# Designing a minibinder against bacterial NADH dehydrogenase

The target is a bacterial NADH dehydrogenase, with the sequence: MRWAEEISREEWGKIDQVIDKYSERHGALIPVLKEVQDICGYLPKKVQHRIAQGLHLPSSQVYGVVSFYTFFTTIPRGKYIIRVCLGTACYVKGSKQILDNLQRELKVEVGGITLDRKFSLESVRCLGACGLAPVLVVGHDTYGMVTPGKAIEIVRSYP

The starting binder is: HPRKLSEEQLERLVEFAIIQFVALPESGASEEAVFELGMELKRLLARYEGGPAADEIYEQAERLVRKIGRNLGDEERAEELLREMDEFVFPDD

Predicted complex (target, then binder):
């Protein structure tokens, strides 16, 4: 499985502009991290390193702040997280086929994010709704008795 | 110093506190101290994020930074950090 593509050249240009905007401000790390995350959605190590260089801060300090403060993320996440239950009850009733259909339709592997960053696809062992197997969760919405075809209809309904 | 901080001063306060906290693991502080101080820092961040005016947030940060300084060294280190925090938050004073 692949993550979404790397930070684009256009995004790097915007990141550098934010760094330059704050380069003379005292205490610039938090605001730079916030604005940069707004540009590219997450703070991977390459971006952290660029910020550390631009603000003349140790990379370990930037990493410490990003890792501790839960407002920041180092892994891209889709607007909606799709969770397919692969627990025993769901698996017996065809949840693997649901997962396979979603991977093909969304062009993403489990653990990945779609190219438009609309969906993250995950599998889980138990969602606590085994009586509704097979279970699919999208964002905060729970769907039971899901067929592979219905799963596609469900995810296509999200804006 | 004023009881209400500007948004920029609040950002500096939070930034300073996080920076000092993330230095603790390399200082030899016990796991229990790091956990307890991390919880206190999370409460400070929640107060910074969660609302209207963050009254008394500077005093909350002072108590936290003093504890961090004691764990990085001793009371002298703690007092030094408090002076550094004041200068970091109010650089023009």
């Amino acid at each position: 499985m692949r993550w979404a593509e790397e930070i684009s050249r256009e995004e790097w240009g915007k990141i550098d502009q934010v760094i330059d905007k704050y380069s003379e401000r005292h205490g610039a790390l938090i605001p730079v991290l916030k604005e940069v995350q707004d540009i590219c959605g997450y703070l991977p190590k390459k971006v952290q390193h660029r910020i550390a260089q631009g603000l003349h801060l140790p990379s370990s300090q930037v990493y410490g702040v990003v890792s501790f403060y839960t407002f920041f993320t180092t892994i891209p996440r889709g607007k909606y997280i799709i969770r397919v239950c692969l627990g025993t009850a769901c698996y017996v009733k065809g949840s693997k086929q649901i997962l396979d259909n979603l991977q093909r339709e969304l062009k993403v592997e489990v653990g990945g994010i779609t190219l438009d960053r609309k969906f993250s696809l995950e599998s889980v062992r138990c969602l606590g709704a085994c009586g509704l197997a097979p279970v699919l969760v999208v964002g905060h919405d729970t769907y039971g008795m899901v067929t592979p075809g219905k799963a596609i209809e469900i995810v296509r309904s999200y804006p | 110093h004023p009881r209400k901080l500007s948004e920029e001063q609040l950002e500096r306060l939070v930034e300073f506190a996080i920076i000092q906290f993330v230095a603790l693991p390399e200082s030899g502080a016990s796991e229990e101290a790091v956990f307890e101080l991390g919880m206190e820092l999370k409460r400070l961040l929640a107060r910074y994020e969660g609302g209207p005016a963050a009254d008394e947030i500077y005093e909350q940060a002072e108590r936290l930074v003093r504890k961090i300084g004691r764990n990085l060294g001793d009371e002298e280190r703690a007092e030094e950090l408090l002076r550094e925090m004041d200068e970091f938050v109010f650089p023009d004073d």

Every structure and outcome here is a computed prediction, and none comes from a laboratory measurement.

1. What happens if the binder takes four substitutions: arginine 12 to leucine, isoleucine 19 to leucine, phenylalanine 21 to valine and lysine 42 to methionine? Predicted affinity decreases sharply, with no reliable pose. In the starting design, our template, Arg12 hydrogen-bonds to the backbone of target His26, which leucine's side chain cannot do. Binder Ile19 rests on target Gln61, and binder Phe21 and Lys42 on target Phe68. Any of these changes could be responsible, and the template stays.

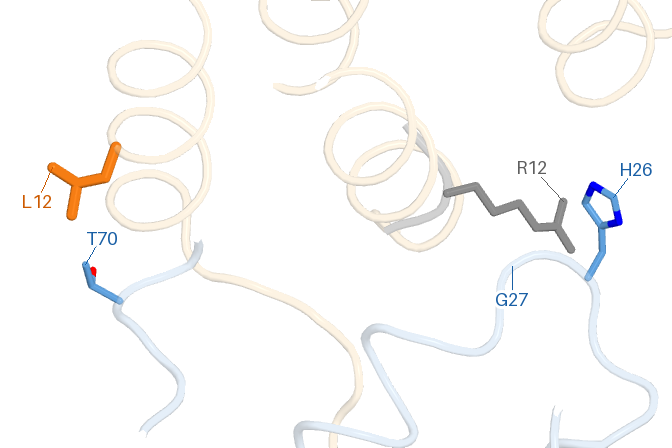
Arginine 12 to leucine, overlaid on the template's pose near target His26, Gly27 and Thr70, with the old side chain gray, the new one orange and target residues blue. In every panel, a dashed line is a polar contact in that particular model; the text goes by what most predictions agree on, which may be fewer bonds.

2. How about glutamate 8 to tryptophan in the first helix, with proline 91 to histidine in the tail? The pair ranks far lower and cannot be placed with confidence. Binder Glu8 forms a salt bridge with target Arg25, and binder Pro91 lies against target His26. Losing the charge or adding bulk beside this target loop may be the cause.

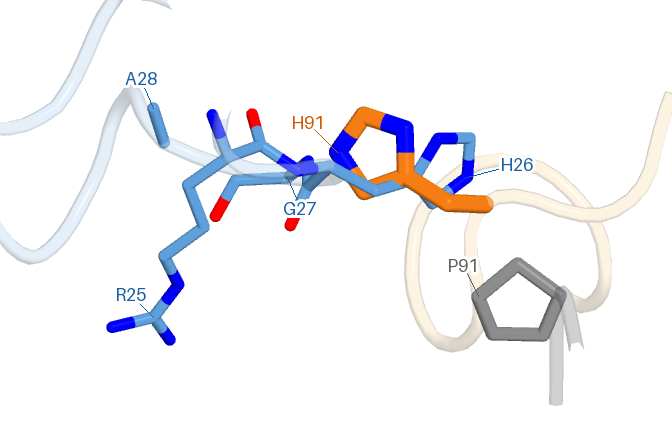
Proline 91 to histidine, overlaid near target Arg25, His26, Gly27 and Ala28.

3. What does isoleucine 19 to phenylalanine do alone? It is predicted to diminish binding. The ring reaches beyond target Gln61 to Leu29 and Val65, but binder Glu15 loses its packing and backbone hydrogen bond with target Ile30, and binder Ile18 loses target Tyr69. The larger side chain seems to gain contacts at its neighbors' expense.

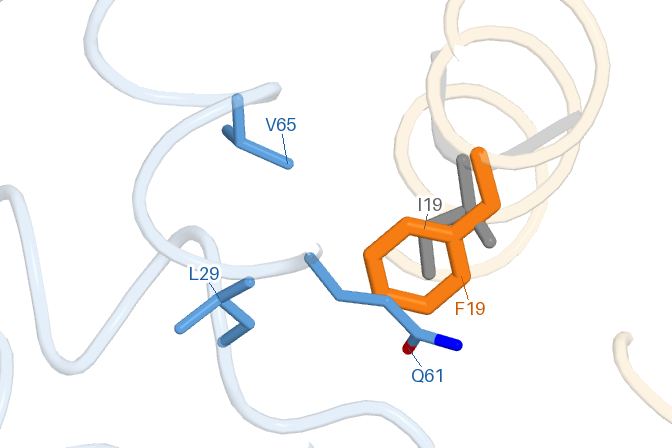
Isoleucine 19 to phenylalanine, with target Leu29, Gln61 and Val65.

4. Suppose the first helix takes glutamate 11 to isoleucine, arginine 12 to glycine, isoleucine 19 to valine and phenylalanine 21 to isoleucine? The calculation strongly disfavors the set and settles on no pose. It removes the side chains that form a salt bridge with target Arg25, hydrogen-bond to target His26 and lay a ring against target Phe68. Glycine also tends to weaken helices, but these effects cannot be separated.

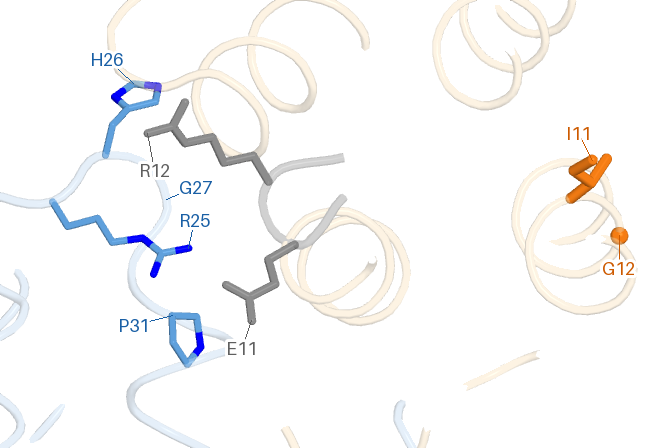
Glutamate 11 to isoleucine and arginine 12 to glycine, overlaid near target Arg25, His26, Gly27 and Pro31.

5. What of glycine 38 to aspartate, in the second helix? Predicted affinity decreases steeply, and no dependable complex emerges. Binder Gly38 only grazes target Phe68. Aspartate probably crowds that ring and puts a charge where water can hardly reach it.

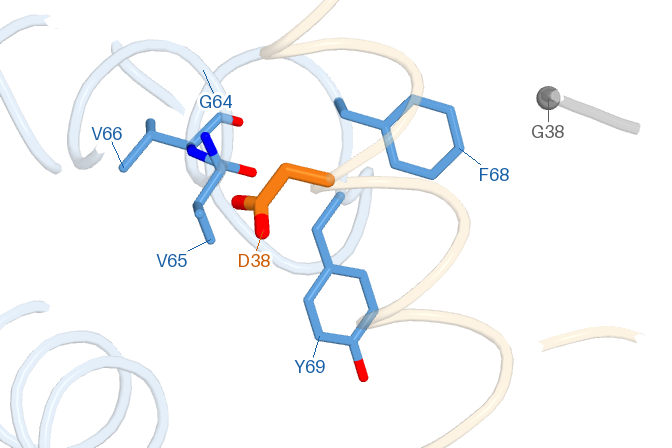
Glycine 38 to aspartate, overlaid near target Gly64, Val65, Phe68 and Tyr69.

6. How does the binder fare with glutamate 11 to arginine and isoleucine 19 to methionine? It ranks far lower, with its placement uncertain. Binder Glu11 pairs with target Arg25, so reversing the charge could turn attraction into repulsion. The side chain against target Gln61 changes too, so this round alone cannot assign the loss.

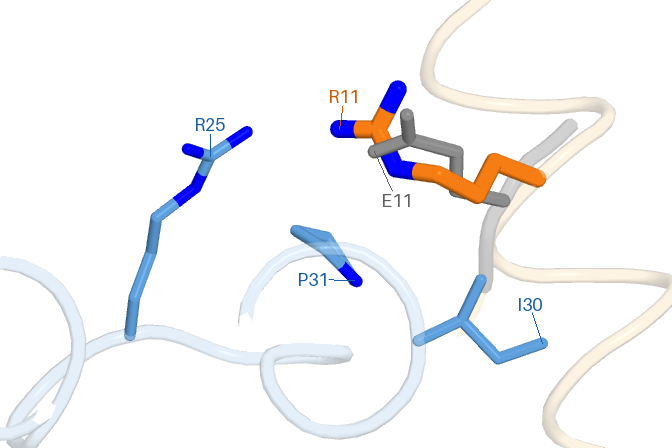
Glutamate 11 to arginine, with target Arg25, Ile30 and Pro31.

7. What follows from isoleucine 18 to lysine with glutamate 49 to aspartate? Together they are predicted to diminish binding greatly, leaving no trustworthy pose. Binder Ile18 sits against target Val65 and Tyr69, a largely nonpolar surface ill suited to a charge. Binder Glu49, in the second helix, hydrogen-bonds to that same tyrosine, and the shorter aspartate may fall short of it.

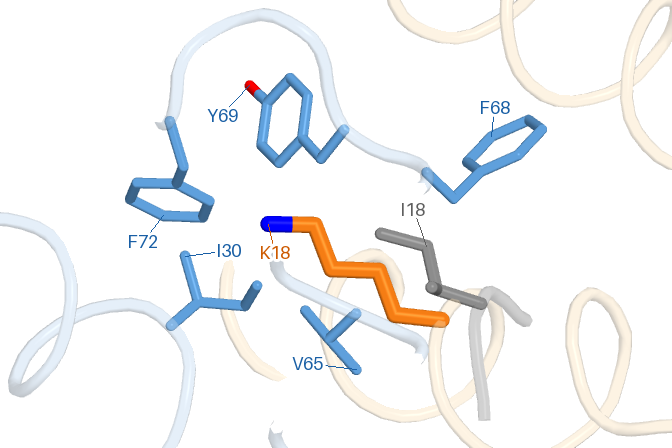
Isoleucine 18 to lysine, overlaid near target Ile30, Val65, Phe68 and Tyr69.

8. Now what about glutamate 8 to asparagine, phenylalanine 21 to glutamine, glycine 38 to asparagine and leucine 45 to isoleucine? This combination is heavily disfavored by the calculation and has no clear docked position. Binder positions 21, 38 and 45 all border target Phe68, and Leu45 also meets target Tyr69. Two polar amides and a differently branched side chain plausibly spoil that aromatic packing, while the salt bridge to target Arg25 is given up too.

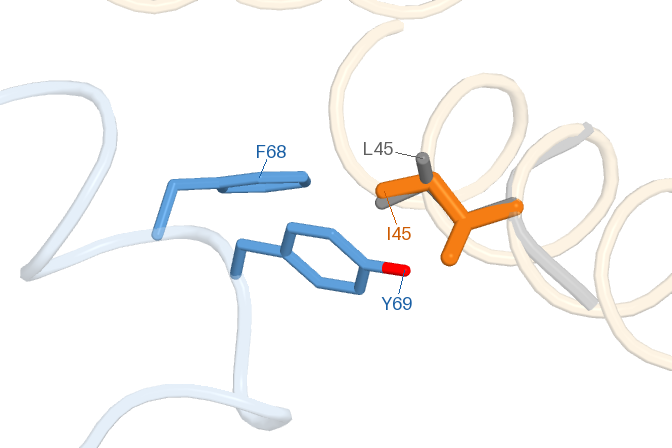
Leucine 45 to isoleucine, overlaid near target Phe68 and Tyr69.

9. What does isoleucine 19 to methionine do by itself? Predicted affinity decreases. Methionine touches target Gln61 just as isoleucine does, so the contacts do not explain the drop. The loss is smaller than in round 6, which suggests that binder Arg11 adds a penalty there.

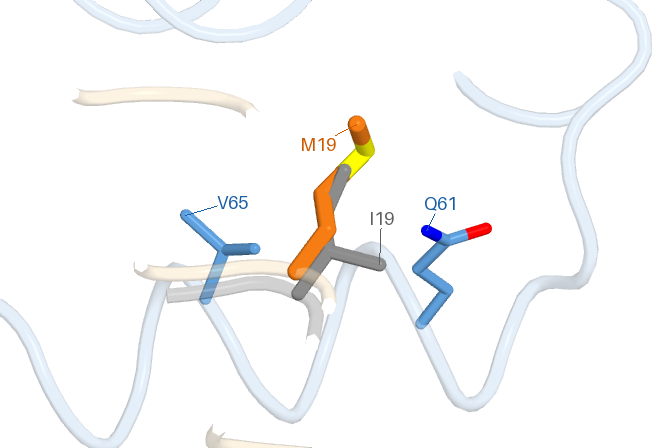
Isoleucine 19 to methionine, with target Gln61 and Val65.

10. Where do we land with glutamate 8 to alanine, glutamate 15 to tyrosine, lysine 42 to histidine and tyrosine 48 to phenylalanine? The design ranks much lower and finds no convincing pose. Binder Glu15 hydrogen-bonds to the backbone of target Leu29 and Ile30, a role that a bulky ring is unlikely to fill. The other substitutions affect the salt bridge to target Arg25, packing on Phe68 and faint contacts with Lys34 and Tyr69, so no single cause is established.

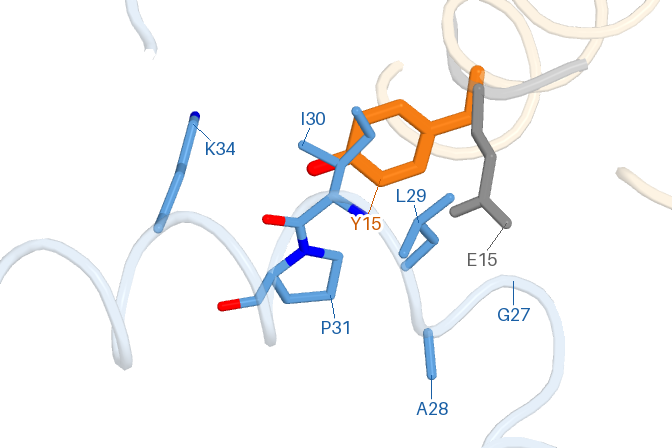
Glutamate 15 to tyrosine, overlaid near target Gly27, Ala28, Leu29 and Ile30.

11. What comes of proline 91 to serine? It is predicted to boost binding, and this design becomes the template. Serine keeps the contact with target His26. Meanwhile the binder's terminal Asp93 comes to rest on target Arg25 and hydrogen-bonds to both the backbone and side chain of His26. Removing the rigid proline probably lets the acidic tail settle against this loop.

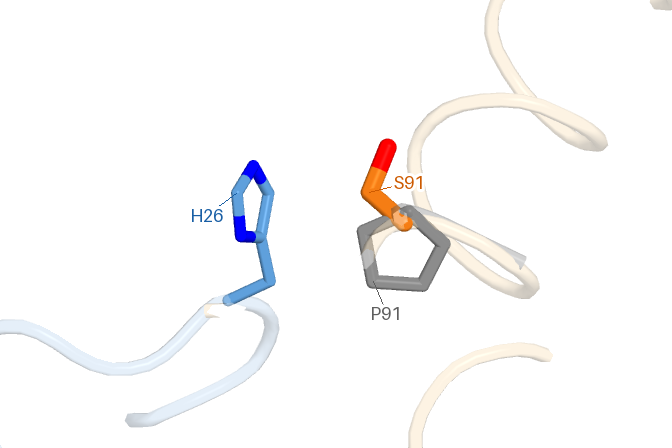
Proline 91 to serine, with the old binder overlaid on the new pose beside target His26.

12. What is the effect of serine 30 to aspartate, in a binder loop? Predicted affinity decreases markedly, and the pose becomes unreliable. Binder Ser30 has no consistent contact with the target, so the interface offers no explanation. An effect on the binder's own fold is possible.

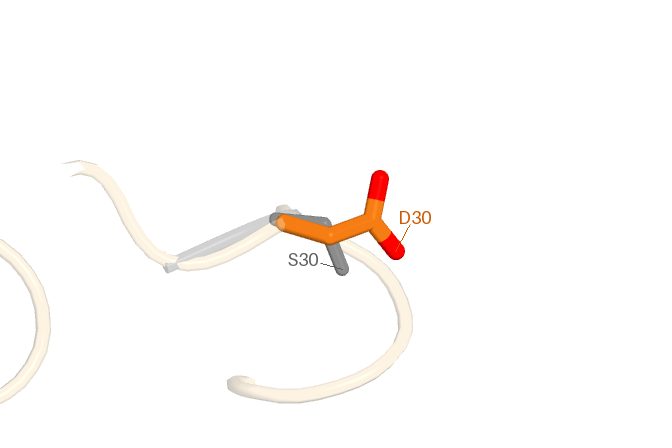
Serine 30 to aspartate, overlaid on the template's pose, with no target residue near enough to draw.

13. And glutamate 15 to asparagine? The calculation strongly disfavors it and yields no firm placement. Binder Glu15 lies along target Gly27, Leu29 and Ile30 and bonds to the backbone there, where a helix begins. Asparagine is polar but shorter and neutral, so glutamate's reach, its charge or both appear to matter.

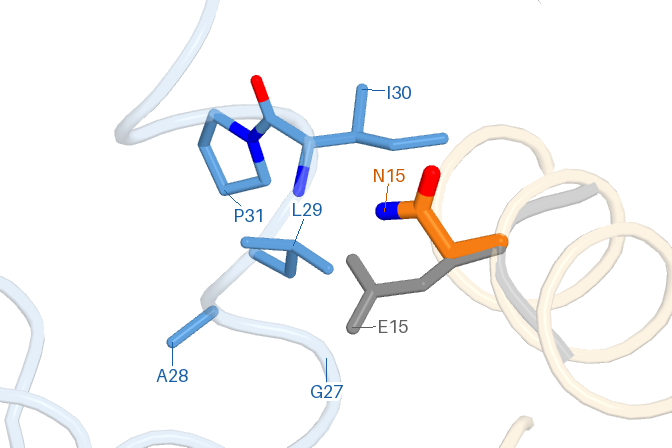
Glutamate 15 to asparagine, overlaid near target Gly27, Ala28, Leu29 and Ile30.

14. What results from isoleucine 18 to leucine with isoleucine 19 to valine? Predicted affinity increases greatly, and both substitutions enter the template. Binder Leu18 keeps target Val65 and Tyr69 and adds Phe68, while binder Val19 still meets target Gln61. Binder Arg12 also gains packing on target His26, and binder Val22 on target Val65. The reshaped pair may seat the first helix more snugly, though neither substitution is tested alone.

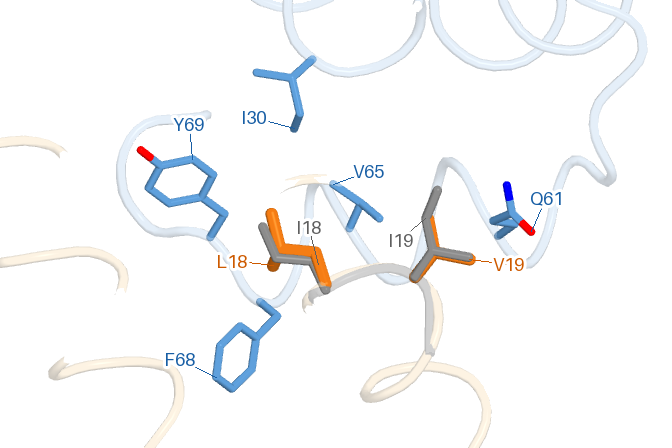
Isoleucine 18 to leucine and isoleucine 19 to valine, with target Gln61, Val65, Phe68 and Tyr69.

15. How does this template respond to glutamate 11 to aspartate, valine 19 to isoleucine, alanine 23 to arginine and proline 25 to arginine? The variant ranks higher, and all four are carried forward. Binder Asp11 retains only target Pro31, giving up packing on Ile30 and salt bridges to Arg25 and Lys34, so those bridges seem dispensable here. Binder Ile19 stays on target Gln61, binder Arg23 makes no lasting contact, and binder Arg25 brushes target Gly64, Ser67 and Phe68. Binder Glu15 lets go of target Ile30 and bonds to the backbone of Ala28 instead, while binder Tyr48 picks up target Ile30 and binder Arg12 gains target Gly27. No single substitution can be credited.

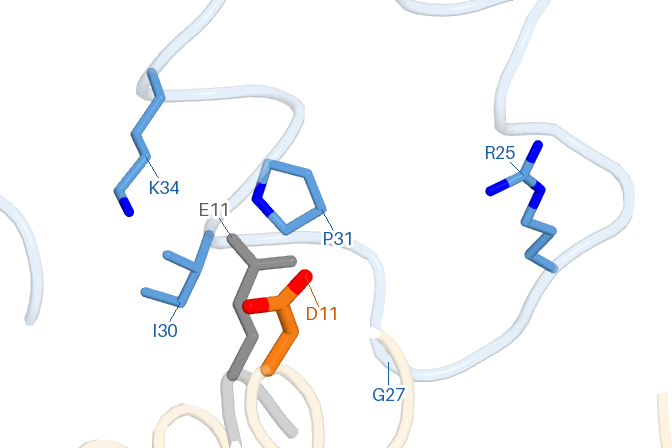
Glutamate 11 to aspartate, with target Arg25, Ile30, Pro31 and Lys34.

16. What happens with glutamate 15 to phenylalanine? It is predicted to diminish binding, so the template stands. The ring keeps target Gly27 and Leu29 and adds Leu57, but cannot make the hydrogen bonds to the backbone of Ala28 and Leu29. Binder Leu18 also loses target Phe68 and Tyr69, and binder Tyr48 its bond to target Lys34. The added packing and a new bond from binder Arg12 to the backbone of target His26 apparently do not compensate.

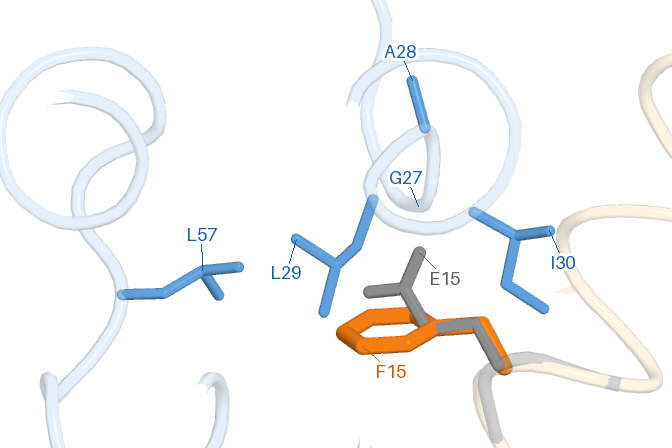
Glutamate 15 to phenylalanine, with target Gly27, Ala28, Leu29 and Leu57.

17. What about leucine 18 to phenylalanine? The design ranks lower and is not kept. Phenylalanine touches the same target Val65, Phe68 and Tyr69. Binder Glu8 gains packing on target Arg25, but binder Tyr48 loses its hydrogen bond to target Lys34. The extra bulk may shift the helices without reaching any new partner.

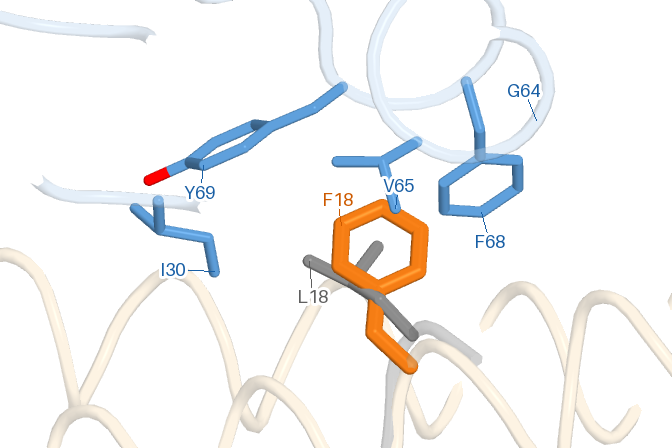
Leucine 18 to phenylalanine, with target Ile30, Val65, Phe68 and Tyr69.

The best design is that of round 15, which ranks far higher than the start and has a confidently predicted interface. It carries the new residues Asp11, Leu18, Arg23, Arg25 and Ser91, and its sequence is: HPRKLSEEQLDRLVEFALIQFVRLRESGASEEAVFELGMELKRLLARYEGGPAADEIYEQAERLVRKIGRNLGDEERAEELLREMDEFVFSDD

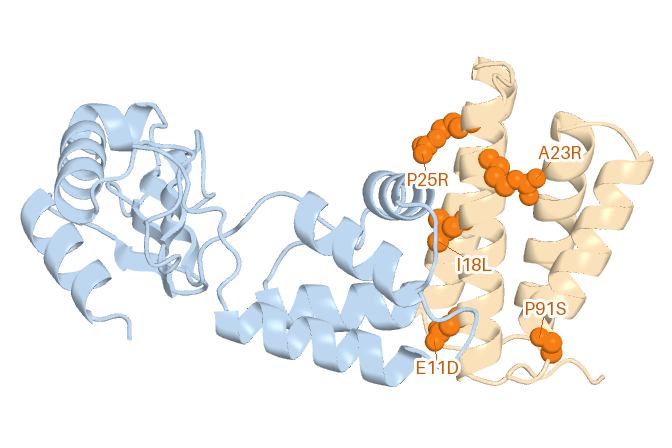
The whole final complex, with the target pale blue, the binder pale orange and side chains that differ from the start as orange spheres.

What, then, does this target want from a binder? The predictions favor nonpolar cover for target Val65, Phe68 and Tyr69, supplied by binder Leu18, Phe21, Leu41, Leu45 and the hydrocarbon stem of Lys42, with Val22 over target Gly64. Leucine ranks above phenylalanine at binder position 18. Position 19, against target Gln61, suits a compact branched side chain, isoleucine or valine.

Around that patch, the predictions favor well-placed polar groups: binder Glu15 at the backbone of target Ala28 and Leu29, binder Tyr48 at target Lys34, and binder Glu49 at target Tyr69. Target Arg25 and His26 are met by the binder's tail, with a small Ser91 and an acidic Asp93, while binder Arg12 and Phe88 cover target His26 and Gly27.

The calculations argue against replacing binder Glu15, putting phenylalanine or methionine at 19, and placing aspartate at 30 or 38. Positive charges at 11 or 18 are also suspect, though both are seen only alongside other substitutions.